Q: The target is the BRCT domain of DNA ligase from Anaplasma phagocytophilum: ETASPISGKTIVFTGVLEDMSRNEAAKYAETLGAKVGNTVTTKTDILVAGSNSGSKLDTARKLGIQVMNESEWKDLLKTVSNSE

The starting binder is a nanobody: EVQLVESGGGLVQPGGSLTLSCAASGFAFSLFIMAWYRQAPGKKRELVAGIDSKGNTLYMDSVKGRFTISRDNAKNSVYLQMNSLRAEDTAVYYCARLLELTDNPGKVDHWGQGTLVTVSS

Where do they meet?

A: The site includes target helix residues E72, D75, L76, T79 and V80, strand residue I46, and loop residues P5, K9 and Q66 to M68. Numbering is sequential along each chain, not by an antibody scheme. Every structure and binding outcome here is computed, not measured.

In the binder's CDR1, S30 hydrogen-bonds to target Q66, L31 rests against K9 and I46, and F32 against L76. In CDR3, R97 forms a salt bridge with target D75 and a hydrogen bond to T79, while L99 lies against P5 and T79.

Q: The first candidate combines F32Y and D109S. Binder F32 contacts target L76, and D109 grazes T79. Does the pair hurt binding?

A: No, it is predicted to help greatly, and this becomes the parent, the design that further mutations build on. Y32 settles against target P5, while S109 still grazes T79. Tyrosine may suit this partly polar patch, but removing an acid could also contribute.

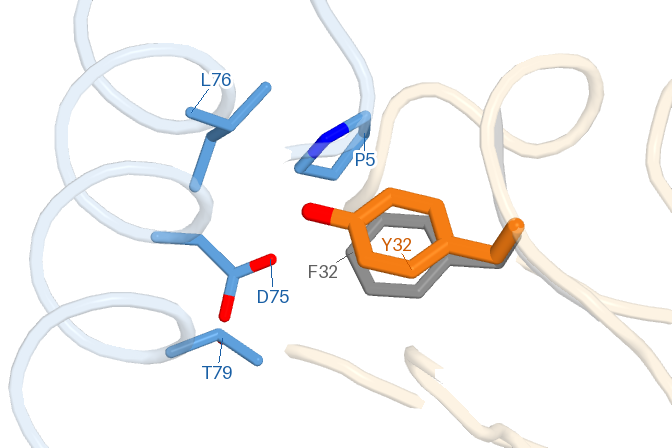
Binder F32Y beside target P5, D75, L76 and T79, with the old side chain gray, the new one orange and target residues blue. The close-ups each come from a single predicted structure, whose polar contacts are dashed; some don't hold up in repeat predictions, and the text doesn't count them.

Q: Binder A28 sits against target M68. Does A28G reduce affinity?

A: Yes, predicted affinity falls sharply, with no reliable bound arrangement, so the parent stays. Glycine removes the methyl group and loosens the backbone, either of which could unsettle CDR1.

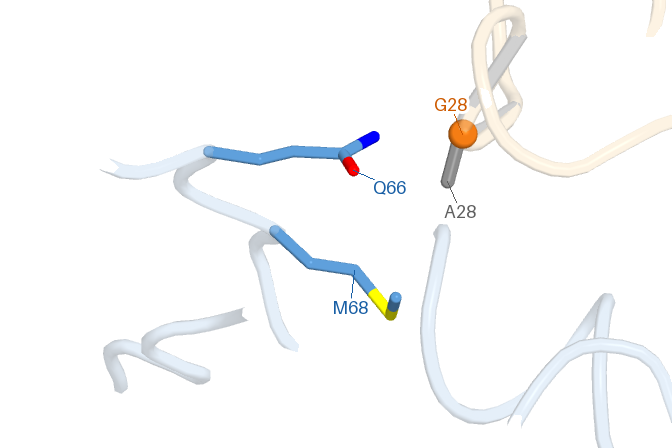
Binder A28G laid onto the parent's pose, near target Q66 and M68.

Q: Binder Y32 contacts target P5, and L99 contacts P5, T79 and V80. After Y32V and L99I, how well does it bind?

A: Probably far less well. The prediction gives no dependable pose, and both are dropped. Valine lacks the ring's reach and isoleucine branches closer to the backbone, so either might spoil the fit around target P5.

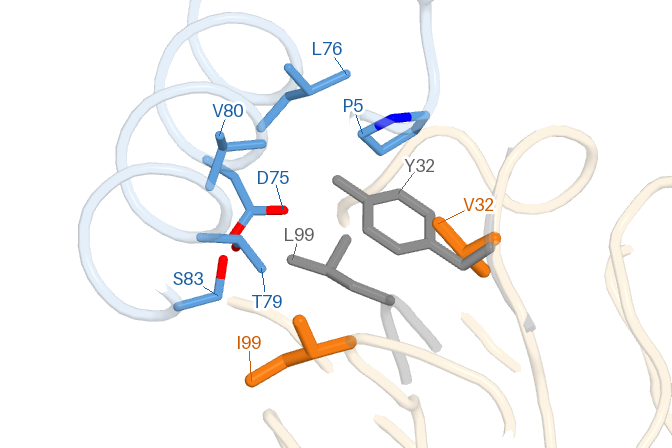
Binder Y32V and L99I on the parent's pose, with target P5, L76, T79 and V80.

Q: Binder R97 bonds with target D75 and T79, and H110 brushes D75. How do R97L and H110Y affect the bound state?

A: The modelled complex is strongly destabilised, with no clear placement, and neither is kept. Leucine can make neither of arginine's polar bonds, a likely cause, though H110Y may share the blame.

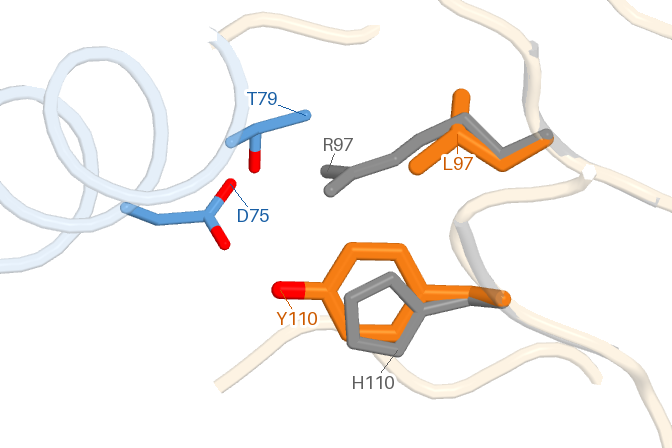
Binder R97L and H110Y on the parent's pose, beside target D75 and T79.

Q: Binder G106 has no consistent target contact, and H110 brushes target D75. Do G106N and H110F hurt binding?

A: No, they are predicted to help, and both enter the parent. Neither new residue touches the target consistently, so the contacts don't explain the gain.

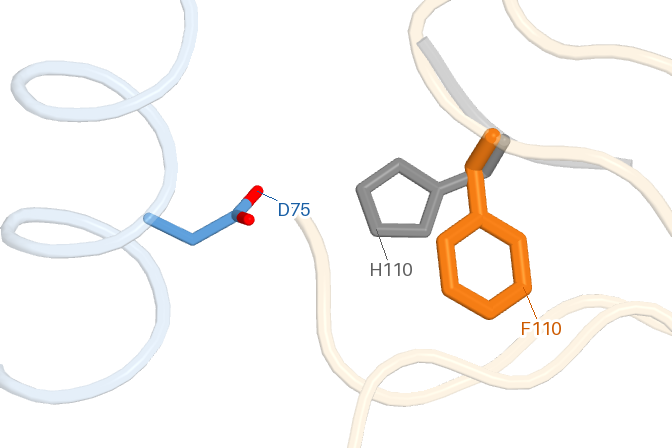
Binder H110F shown with target D75.

Q: In this parent, Y32 lightly touches target P5, D75, L76 and T79, while binder E100 has no regular partner. Do Y32R and E100T reduce affinity?

A: Yes, computed affinity drops steeply, no convincing pose emerges, and the parent stands. A flexible, charged arginine may be a poor substitute for a ring, even near target D75, but E100T could matter too.

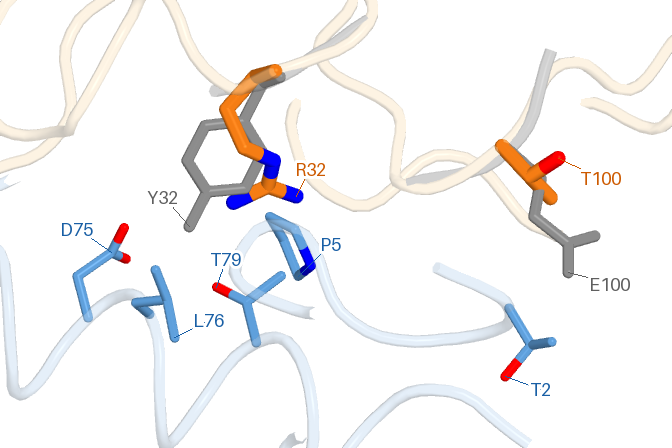
Binder Y32R and E100T on the parent's pose, with target T2, P5, D75, L76 and T79.

Q: Binder F27 skims target E72 and D75, and L31 lies against K9 and I46. After F27N and L31D, how well does it bind?

A: Much less well, by prediction, with no settled pose, so both are discarded. Aspartate could in principle pair with target K9, but burying a charge beside I46 is probably costly. Losing the F27 ring may add to that.

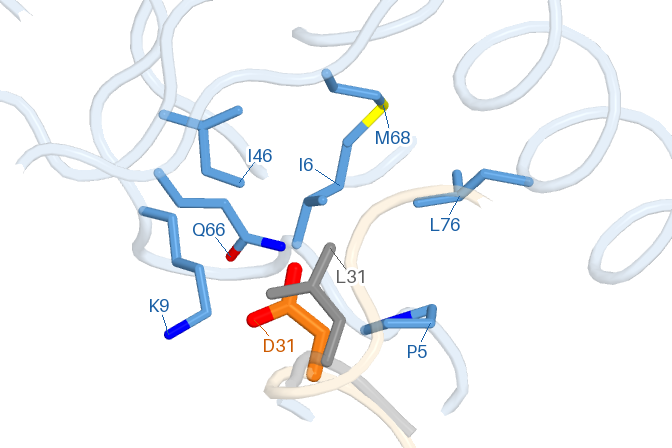
Binder L31D on the parent's pose, among target residues including P5, K9 and I46.

Q: What does L31Y alone do to the bound state, replacing that same leucine against target K9 and I46?

A: It is predicted to destabilise it severely, leaving no trustworthy pose, so leucine stays. Tyrosine may be too bulky for a spot that seems to suit a medium-sized nonpolar side chain.

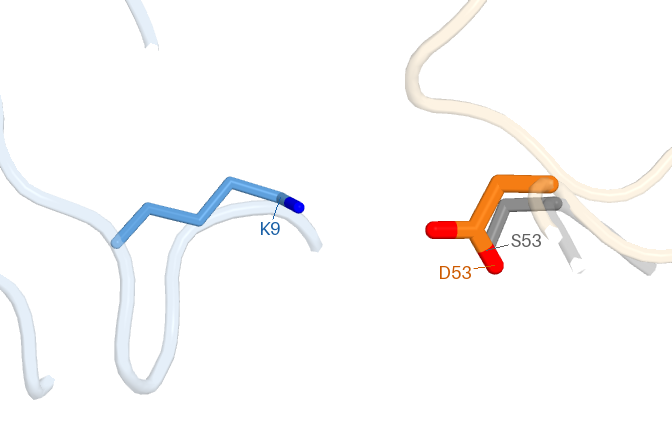
Binder S53D shown with target K9.

Q: Going back to the candidate that comes just before L31Y, from the same parent: binder S53 and L98 have no stable target contacts. Do S53D and L98I hurt binding?

A: Yes, predicted binding weakens, and neither is kept. D53 only grazes target K9, and I98 still has no regular partner. Binder L99 loses target P5 and gains S83, suggesting that changing its neighbour may shift CDR3 unfavourably.

Q: And where does that leave L31Y, which follows it?

A: It faces the unchanged parent, with L31 against target K9 and I46, so its large predicted loss belongs to that single mutation.

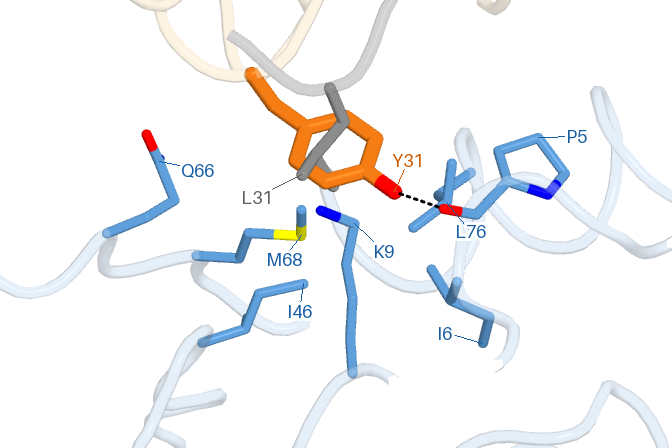
Binder L31Y among target residues including P5, K9, I46 and M68.

Q: Binder Y32 lightly touches target P5, D75, L76 and T79. Does Y32L reduce affinity?

A: Yes, expected affinity falls a long way, with no credible pose, so tyrosine stays. Hydrophobicity alone seems insufficient here, and light contacts can evidently understate a residue's importance.

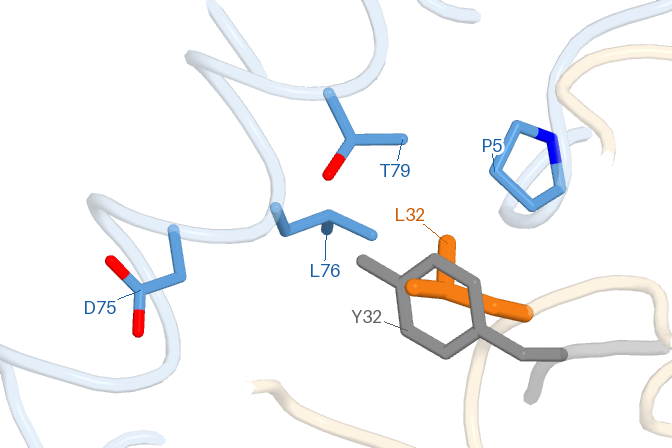
Binder Y32L beside target P5, D75, L76 and T79.

Q: Binder A28 now skims target Q66, M68 and E72, while N106 has no steady partner. After A28T and N106G, how well does it bind?

A: It is expected to bind far less well, its placement is uncertain, and both are dropped. Branched threonine may fit poorly, or reverting position 106 may undo an earlier benefit.

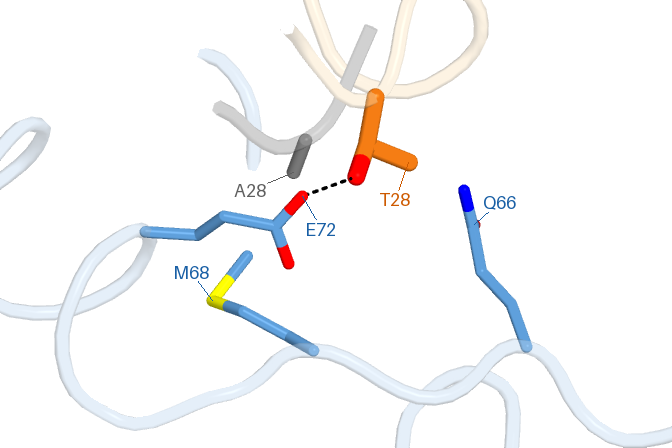
Binder A28T near target Q66, M68 and E72.

Q: Y32F removes just the hydroxyl from the ring beside target P5, D75, L76 and T79. What happens to the bound state?

A: It is heavily destabilised in the prediction, with no reliable pose, and the parent is unchanged. This suggests the hydroxyl matters and may have helped the first candidate. No specific hydrogen bond explains it, and the starting design does find a pose with F32, so context probably counts.

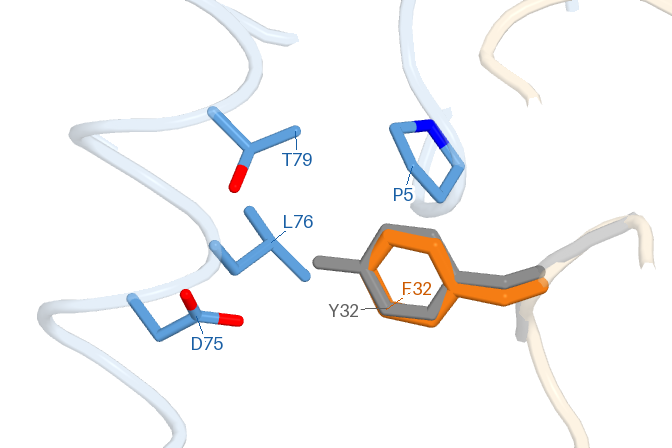
Binder Y32F on the parent's pose, beside target P5, D75, L76 and T79.

Q: Does A28M hurt binding, given that the alanine only skims target Q66, M68 and E72?

A: No, it is predicted to help, and this becomes the parent. M28 nestles against target I46, Q66, V67 and M68. Its long, flexible, nonpolar side chain probably fills space that alanine cannot reach.

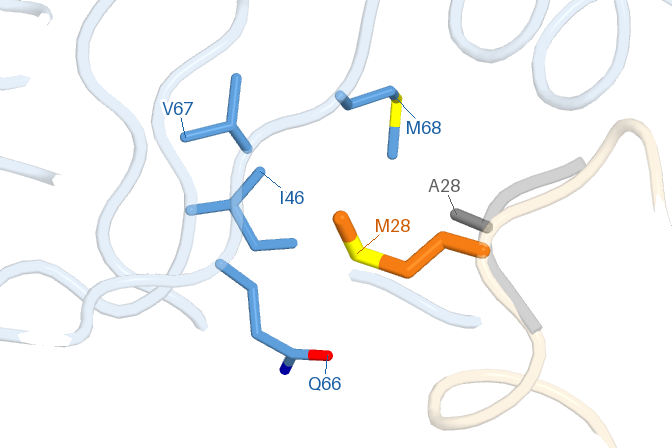
Binder A28M with target I46, Q66, V67 and M68.

Q: Binder G26 brushes target E72, and S30 hydrogen-bonds to Q66. Do G26M and S30G reduce affinity?

A: Yes, modelled affinity drops sharply, without a clear pose, and neither is retained. S30G removes a hydrogen-bonding hydroxyl, while G26M adds bulk where the loop may need glycine. Either could be responsible.

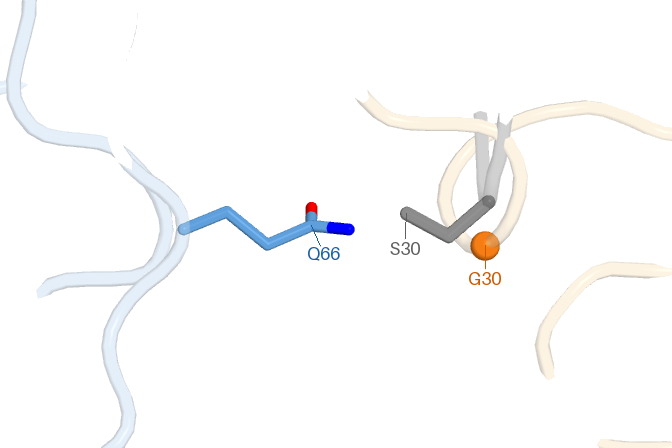
Binder S30G beside target Q66.

Q: Binder M28 lies against target I46 and Q66 to M68, while V108 has no consistent contact. After M28T and V108I, how well does it bind?

A: Probably far less well. No dependable pose is predicted, and the parent stays. Threonine likely gives up methionine's reach, although V108I may contribute.

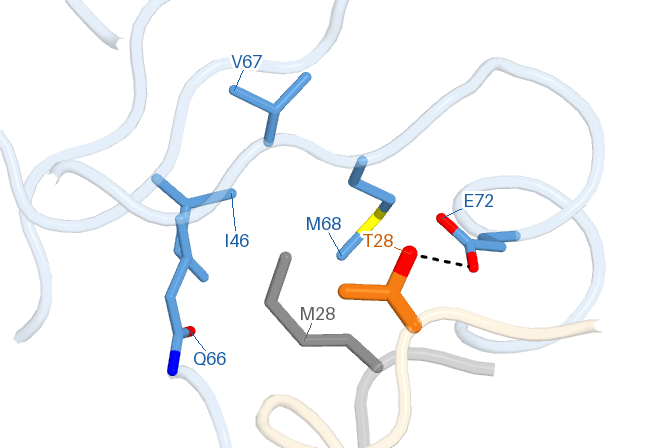
Binder M28T with target I46, Q66, V67, M68 and E72.

Q: Another candidate replaces that same methionine along with binder L58, which has no regular target contact. How do M28T and L58K affect the bound state?

A: It is predicted to be destabilised, and both are dropped. T28 keeps target Q66 and M68 but loses I46 and V67. Every candidate carrying T28 fares worse, which points to threonine, though it never appears alone.

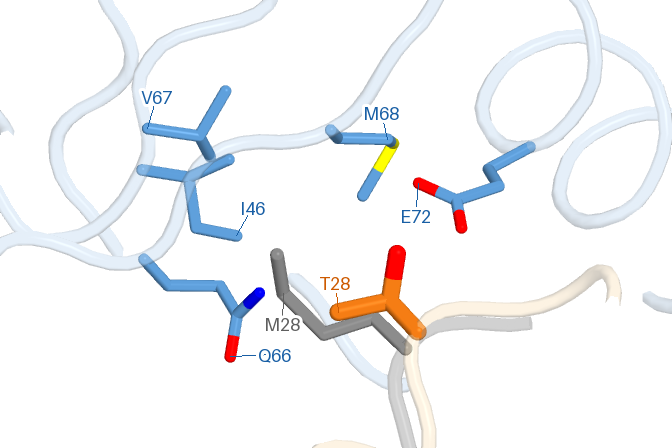
Binder M28T beside target I46, Q66, V67, M68 and E72.

Q: Which design is best overall?

A: The one carrying A28M, F32Y, G106N, D109S and H110F: EVQLVESGGGLVQPGGSLTLSCAASGFMFSLYIMAWYRQAPGKKRELVAGIDSKGNTLYMDSVKGRFTISRDNAKNSVYLQMNSLRAEDTAVYYCARLLELTDNPNKVSFWGQGTLVTVSS

It is predicted to bind far better than the start, with moderate confidence in its interface.

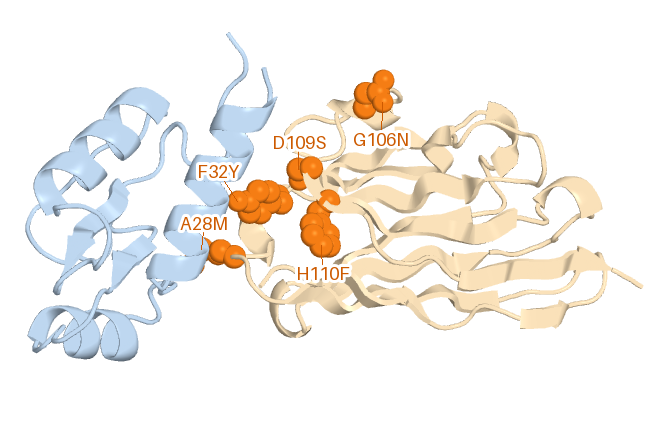
The whole final complex, with the target pale blue, the binder pale orange and side chains that differ from the start as orange spheres.

Q: What does this target want from a binder?

A: In CDR1, the predictions favour a long nonpolar side chain at 28 reaching target I46 and Q66 to M68, serine at 30 bonding to Q66, leucine at 31 against P5 and I46, and tyrosine at 32 against P5. In CDR3, they favour arginine at 97 for target D75 and T79, and leucine at 99 across P5, T79 and V80. Support for binder positions 30, 97 and 99 is less direct, since they change only in paired mutations.

They disfavour glycine and probably threonine at 28, tyrosine and probably a negative charge at 31, and every replacement tried for Y32, even phenylalanine.